# Reshaping a nanobody against a Megasphaera helix-turn-helix protein

A histidine sits in a short loop between two helices, with leucine and isoleucine on either side and charged residues nearby. It marks the binding site on our target, a DNA-binding helix-turn-helix protein from Megasphaera.

Target sequence: MPKVNLEFIKKRRKELHITQAEMATALGLSSSSGYNHYENGNRRFTANIMPMMAKILKCSIENLYT

Starting nanobody: QVQLAESGGGLVQAGGSLRLSCAASGRFDNVFIMGWFRQAPGKERDFVAGIFWDDDFTYYADSVKGRFTITRDNYKNTLYLQMDSLKPEDTAVYYCKGGTFDRSSGKGSLVWGQGTLVTVSS

Predicted complex (target, then binder):
Amino acid sequence: MPKVNLEFIKKRRKELHITQAEMATALGLSSSSGYNHYENGNRRFTANIMPMMAKILKCSIENLYT
Amino acid sequence: QVQLAESGGGLVQAGGSLRLSCAASGRFDNVFIMGWFRQAPGKERDFVAGIFWDDDFTYYADSVKGRFTITRDNYKNTLYLQMDSLKPEDTAVYYCKGGTFDRSSGKGSLVWGQGTLVTVSS
């Protein structure tokens, strides 16, 4: 079962200089603190946002999983 | 390297409109994302609106959605922010942000403009 690679997501976002507020807004999330819960593993990313996640992070969907 | 310069700020009455410009110069071919941020006195710099340069996908902070419109002119390498129905709460220094991506290194870089002041009087 593939697992979301939180380490990659956090590192890649920082490499691209994208704020958590930008991520939240582009993904249609209600707040940057809501995004923070996903990135820190307090809430699981849902499958429906993963294509937009890959677009924002300039990577493949497969890169988002271990 | 890309350089960004904002213009179009000024004093406007509540309910009015203003259009900000962000002119990009230098190497522009690796810019993939651009946006507007704002910083009110005594506050942190907040996200306002963003655009993916390659497909024109736009996204807006809830506080400005329906009132502000981000657009671009790819011919002039210029980003715009049309601000309508302005409120005193919109008073801030507005900054243009550019995000670049180098395909060969896989690394991104960040560029900010100098900022342009928008003052909305009641």

Every structure and binding outcome here is predicted from a computed complex rather than measured. Residues are numbered sequentially along each chain, not by an antibody scheme. Each design is built on and compared with the best so far, called the working design.

## Gly108→Asp

With Gly108→Asp, predicted binding deteriorates sharply. This CDR3 glycine makes a backbone hydrogen bond to the target's His17, whereas the mutant has no reliable placement. There may be little room for a side chain so close to the target.

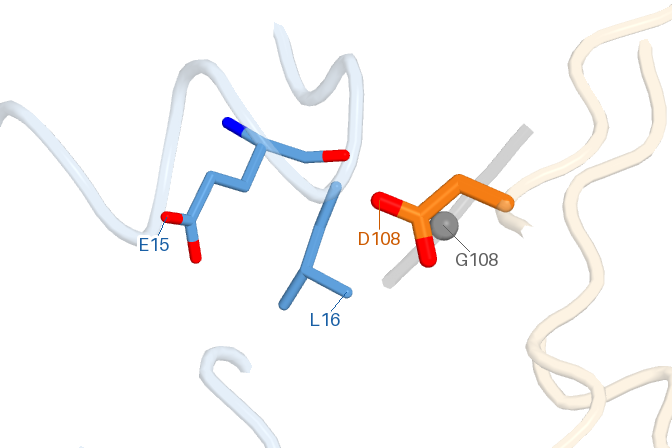
Gly108→Asp overlaid on the earlier pose, with the old residue gray, the new one orange and target Glu15 and Leu16 blue. Each close-up shows one of several predicted models, with close polar atoms joined by dashes; the description keeps to bonds found in a majority of the models.

## Phe32→Glu and Phe52→Val

Phe32→Glu and Phe52→Val send predicted binding steeply downward. Phe32 in CDR1 rests against target Leu16 and Lys58, and Phe52 in CDR2 against target Lys55 and Ile56. Without the two rings, no convincing complex emerges, plausibly because too much nonpolar surface is lost.

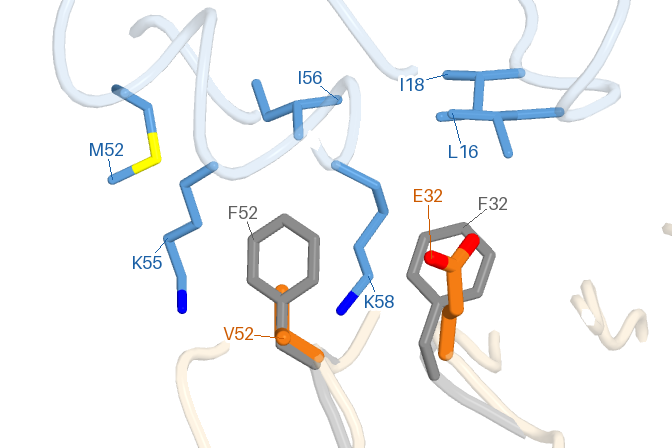
Phe32→Glu and Phe52→Val overlaid on the earlier pose, near target Leu16, Lys55, Ile56 and Lys58.

## Gly99→Asn

Carrying Gly99→Asn, the binder is predicted to bind better. The CDR3 glycine has no lasting contact, but asparagine hydrogen-bonds to the backbone of target Leu16 and His17. Its small amide seems well suited to the loop's exposed backbone. The binder's Phe52 also gains contact with target Met52. This becomes the working design.

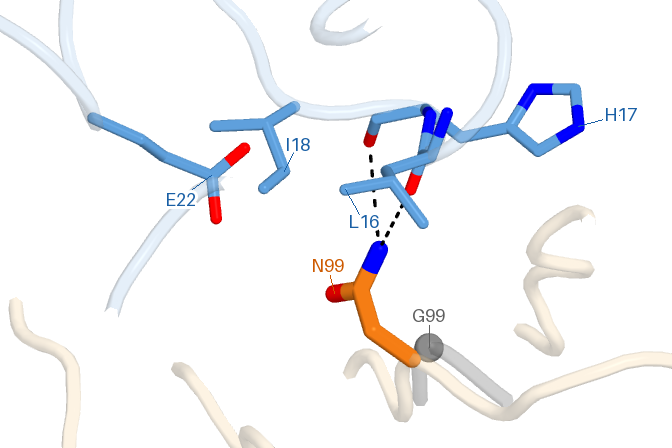
Gly99→Asn beside target Leu16, His17, Ile18 and Glu22.

## Lys97→Phe and Gly106→Trp

The modeled effect of Lys97→Phe with Gly106→Trp, both in CDR3, is a large reduction in binding. Lys97 hydrogen-bonds to the backbone of target His17 and forms a salt bridge with target Glu22, while Gly106 grazes target Arg12. The mutant's position is uncertain. Phenylalanine can make neither of the lysine's bonds, though the bulky tryptophan may contribute too.

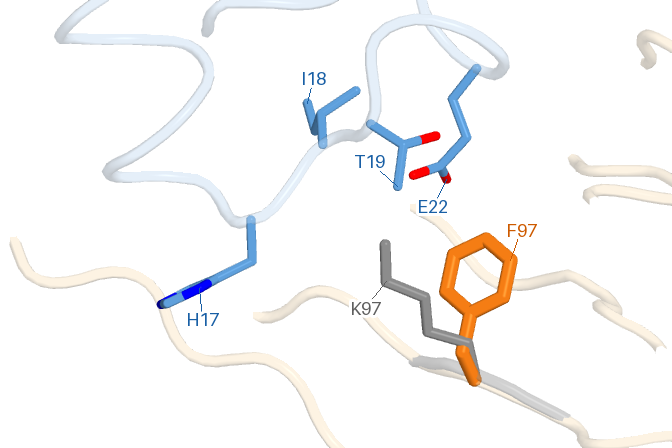
Lys97→Phe overlaid on the earlier pose, near target His17 and Glu22.

## Ile33→Val and Phe57→Trp

For Ile33→Val with Phe57→Trp, expected affinity is lower. In CDR1, valine gives up a faint contact with target Ile18. In CDR2, tryptophan lies against target Met52 as phenylalanine does, so the larger ring finds no new partner. The binder's Phe32 gains contact with target Leu16, apparently without compensating.

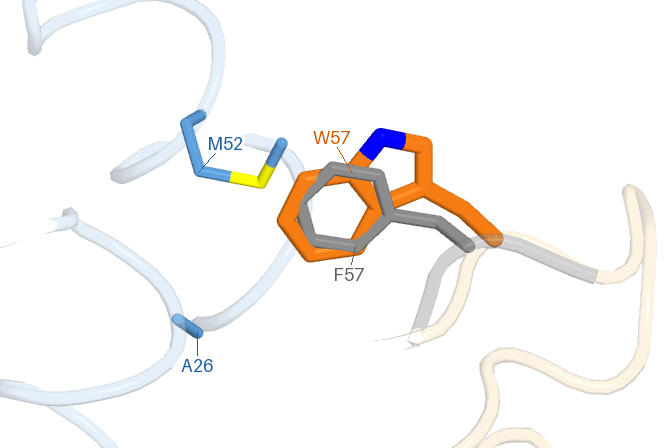
Phe57→Trp beside target Ala26 and Met52.

## Asp55→Gln and Gly108→Leu

With Asp55→Gln and Gly108→Leu in place, the target is engaged far less well in the prediction. Asp55 in CDR2 forms a salt bridge with target Lys55, and Gly108 skims target Glu15, Leu16 and His17. The mutant cannot be placed reliably. Lost charge, crowding or both could be responsible.

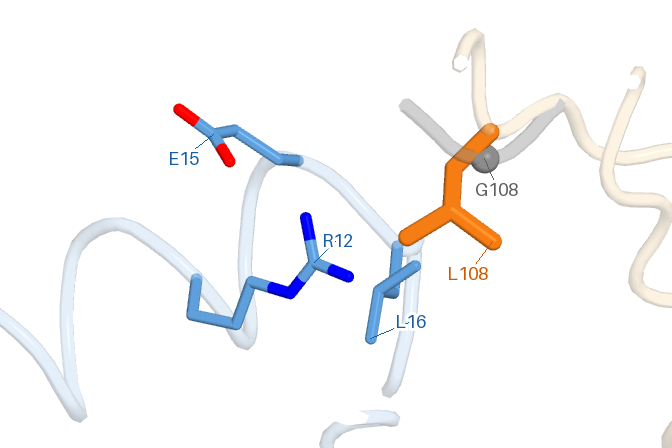
Gly108→Leu overlaid on the earlier pose, near target Arg12, Glu15 and Leu16.

## Phe52→Ala

For Phe52→Ala, the takeaway is that predicted binding deteriorates badly. The ring covers target Met52, Lys55 and Ile56, and trimming it to a methyl group leaves no dependable pose. This patch appears to need a substantial hydrophobic partner.

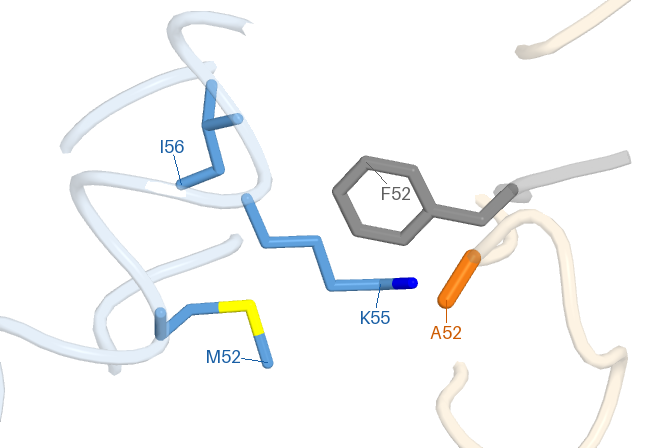
Phe52→Ala overlaid on the earlier pose, near target Met52, Lys55 and Ile56.

## Gly106→Arg and Leu110→Lys

Gly106→Arg and Leu110→Lys, both in CDR3, move predicted binding upward. Lysine lies against target His17 as leucine does. Arginine replaces a glancing contact with target Arg12 by bringing its own positive charge close, which would normally repel. The contacts do not explain the gain, but both mutations join the working design.

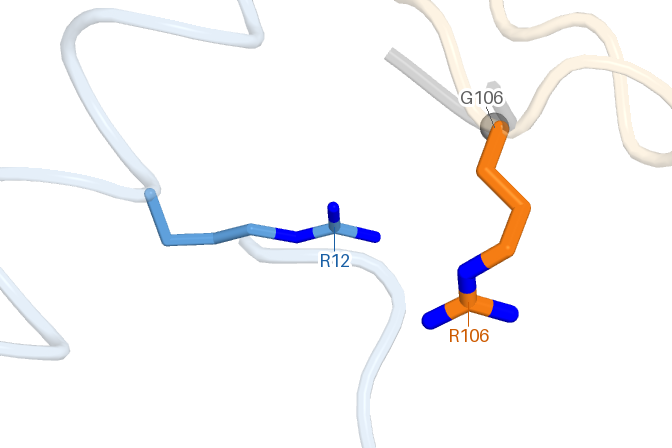
Gly106→Arg beside target Arg12.

## Asn30→Asp

Carrying Asn30→Asp, the binder is essentially unchanged in predicted binding. Neither residue at this CDR1 position keeps in contact with the target. The binder's Arg103 no longer sits near the like charge of target Lys58, with no evident benefit. The working design keeps Asn30.

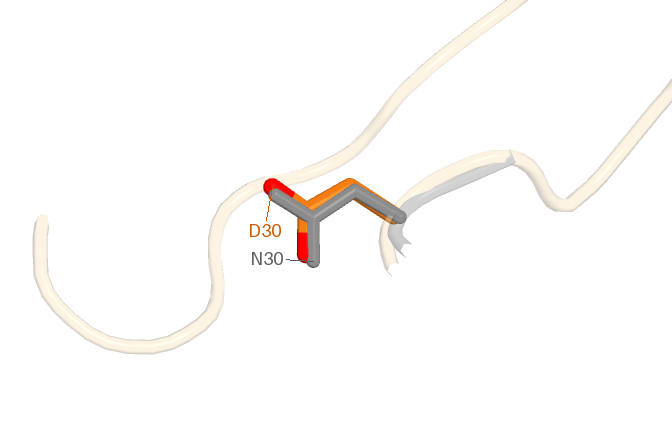
Asn30→Asp, with no target residue near enough to draw.

## Phe52→Trp

The computed effect of Phe52→Trp is a reduction in binding. Both rings contact target Met52, Lys55 and Ile56, so no lost partner explains it. Tryptophan may simply be larger than the patch comfortably accepts.

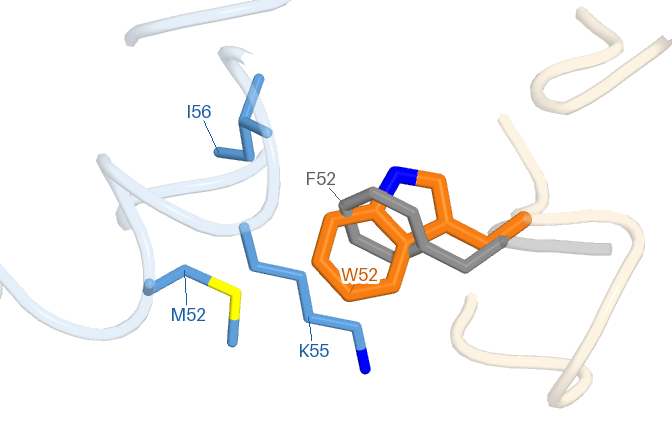
Phe52→Trp beside target Met52, Lys55 and Ile56.

## Ile33→Val and Asp55→Ser

For Ile33→Val with Asp55→Ser, predicted affinity is lower. Valine again loses touch with target Ile18, and serine only brushes target Lys55, where aspartate makes a salt bridge. Binder Phe32 and Phe101 gain contacts with target Ile18 and Arg12, respectively. The missing charge pair is a likely cost, but it cannot be separated from the valine's effect.

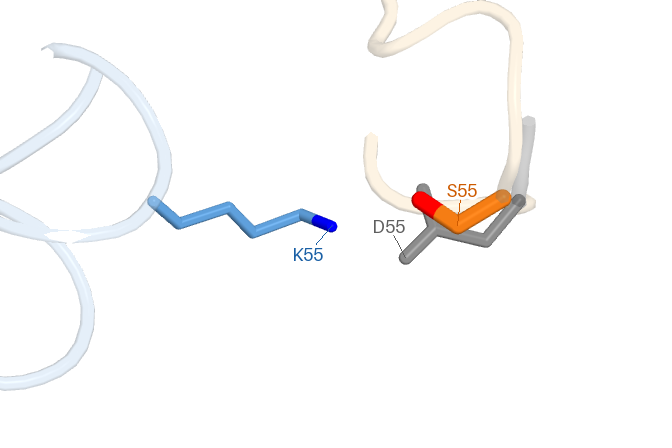
Asp55→Ser beside target Lys55.

## Tyr59→Ile and Lys110→Arg

With Tyr59→Ile and Lys110→Arg in place, modeled binding is far worse. Position 59 in CDR2 still meets target Thr25 and Ala26, and position 110 still meets target His17. Packing shifts elsewhere, with binder Phe52 losing target Met52 while Phe32 and Phe101 gain contacts. A flat ring may suit this helix better than a branched chain, though the cause is unclear.

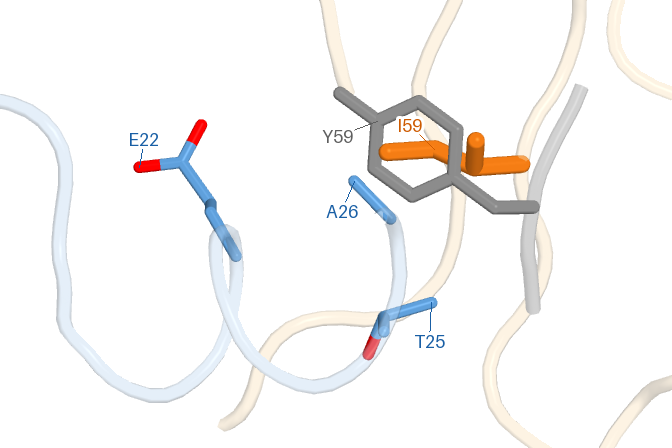
Tyr59→Ile beside target Glu22, Thr25 and Ala26.

## Phe32→Leu

With Phe32→Leu, predicted binding deteriorates greatly. The ring rests on target Lys58, whereas leucine only grazes that residue and Ile56. Binder Phe37 also loses target Thr19, and a new salt bridge from binder Asp54 to target Lys55 does not rescue the design. An aromatic face probably supports the long side chain of Lys58 better.

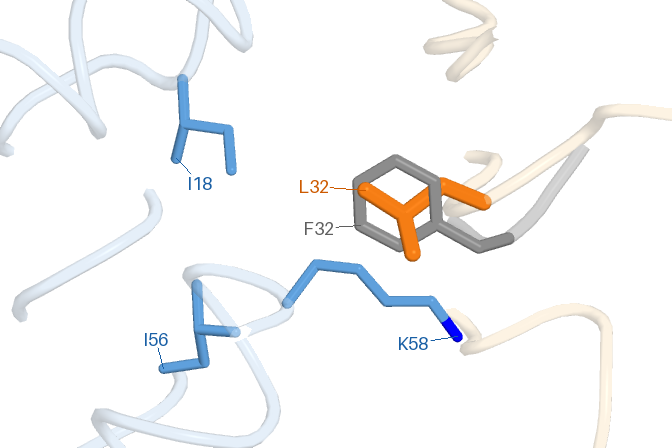
Phe32→Leu beside target Ile18, Ile56 and Lys58.

## Phe32→Tyr and Phe52→Leu

Phe32→Tyr and Phe52→Leu shift predicted binding upward. Tyrosine keeps a ring on target Lys58, adds packing against target Ile56 and hydrogen-bonds to that residue's backbone. Leucine retains target Lys55 but gives up packing with Met52 and Ile56. Binder Arg103 is also no longer close to target Lys58. The new hydrogen bond is an appealing explanation, though neither mutation is tested alone. Both enter the working design.

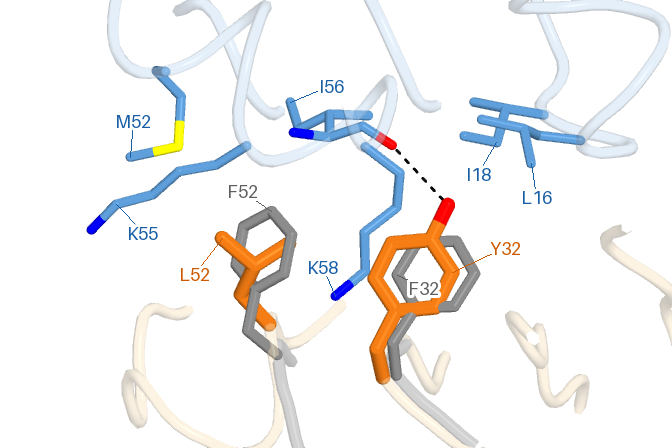
Phe32→Tyr and Phe52→Leu beside target Met52, Lys55, Ile56 and Lys58.

## Ile33→Met

Carrying Ile33→Met, the binder is expected to bind about as well as before. Methionine trades light contacts with target Ile18, Glu22 and Ile56 for firmer packing on Ile18, while binder Leu52 switches from target Lys55 to Ile56. The exchanges seem to cancel, and Ile33 stays.

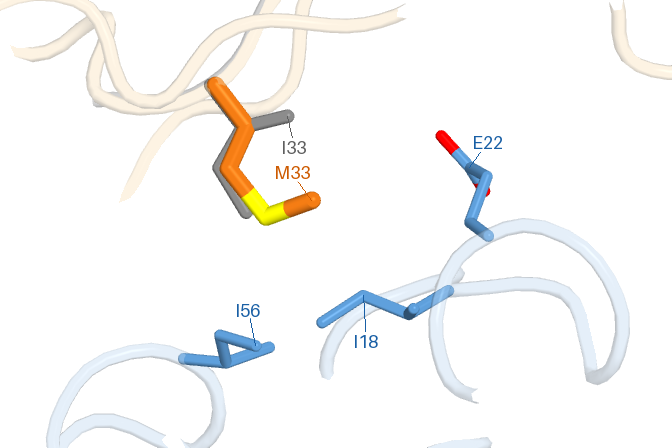
Ile33→Met beside target Ile18, Glu22 and Ile56.

## Tyr59→Leu and Phe101→Trp

The predicted effect of Tyr59→Leu with Phe101→Trp is a large reduction in binding. Leucine keeps target Thr25 but exchanges Ala26 for Ala24, Ser30 and Ser31, suggesting a shifted fit. In CDR3, tryptophan meets target Leu16 and Lys58 just as phenylalanine does. Either mutation could be the cause.

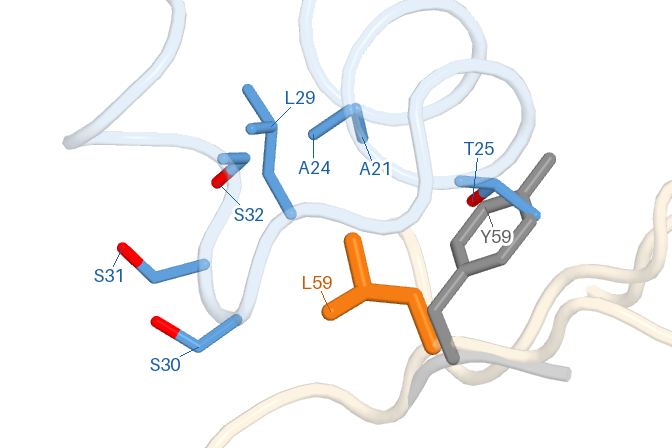
Tyr59→Leu near target Ala24, Thr25, Ser30 and Ser31, with the old binder overlaid on the new pose.

## Ile33→Phe and Leu52→Ile

For Ile33→Phe with Leu52→Ile, computed affinity is much lower. The new ring presses against target Glu22, which Ile33 only brushes, and position 52 stays on target Lys55. Binder Tyr32 loses both its hydrogen bond and its packing with target Ile56. Added bulk or altered branching may displace it, and a new backbone hydrogen bond from binder Arg106 to target Arg12 does not compensate.

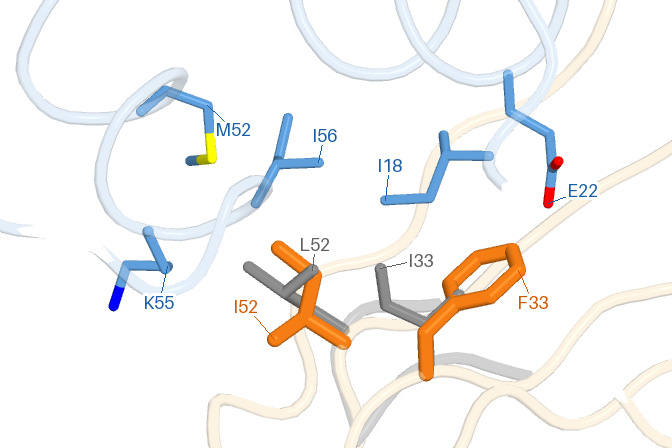
Ile33→Phe and Leu52→Ile beside target Ile18, Glu22, Lys55 and Ile56.

## Ser109→Val

With Ser109→Val in place, the target is predicted to be engaged about as well as by the working design. Both residues only skim target His17, suggesting that this CDR3 side chain matters little. Binder Gly108 gains a backbone hydrogen bond to that histidine, but the mutation is not kept.

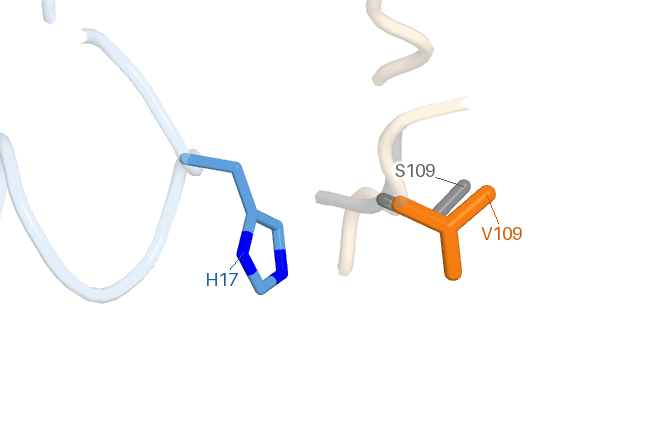
Ser109→Val beside target His17.

## The final design

The best design carries Phe32→Tyr, Phe52→Leu, Gly99→Asn, Gly106→Arg and Leu110→Lys. It is predicted to bind far better than the starting nanobody, with a confidently modeled interface.

Final sequence: QVQLAESGGGLVQAGGSLRLSCAASGRFDNVYIMGWFRQAPGKERDFVAGILWDDDFTYYADSVKGRFTITRDNYKNTLYLQMDSLKPEDTAVYYCKGNTFDRSSRKGSKVWGQGTLVTVSS

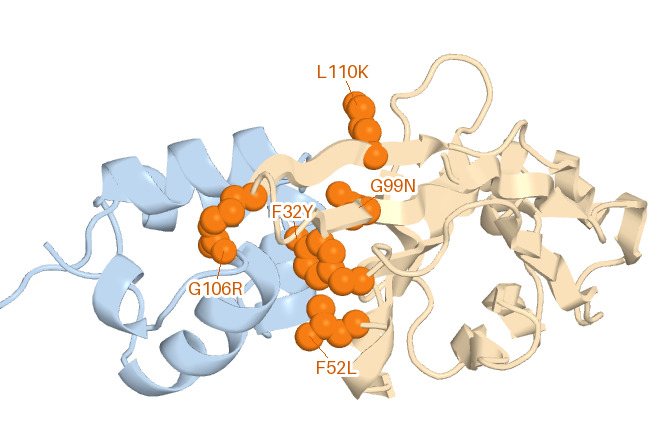
The final complex, with the target pale blue, the binder pale orange and side chains that differ from the start as orange spheres.

## What this target wants

The predictions favor polar partners for the backbone around target His17. Binder Asn99 and Lys97 supply them, and Lys97 also pairs with target Glu22. An acidic residue at binder position 55 appears to suit target Lys55.

Around these bonds, the models favor an aromatic ring at binder position 32, with tyrosine adding a hydrogen bond, and a substantial hydrophobic side chain at 52, either phenylalanine or, alongside Tyr32, leucine. Binder Phe57, Tyr59 and Phe101 extend the packing, as do the untested framework residues Phe37 and Phe47. Arg106 and Lys110 are favored as a pair, for unclear reasons.

On the binder, the predictions argue directly against leucine at 32, alanine or tryptophan at 52, and aspartate at 108, where glycine looks safest. Paired mutations also suggest caution about removing the charges at 55 and 97 or the ring at 59.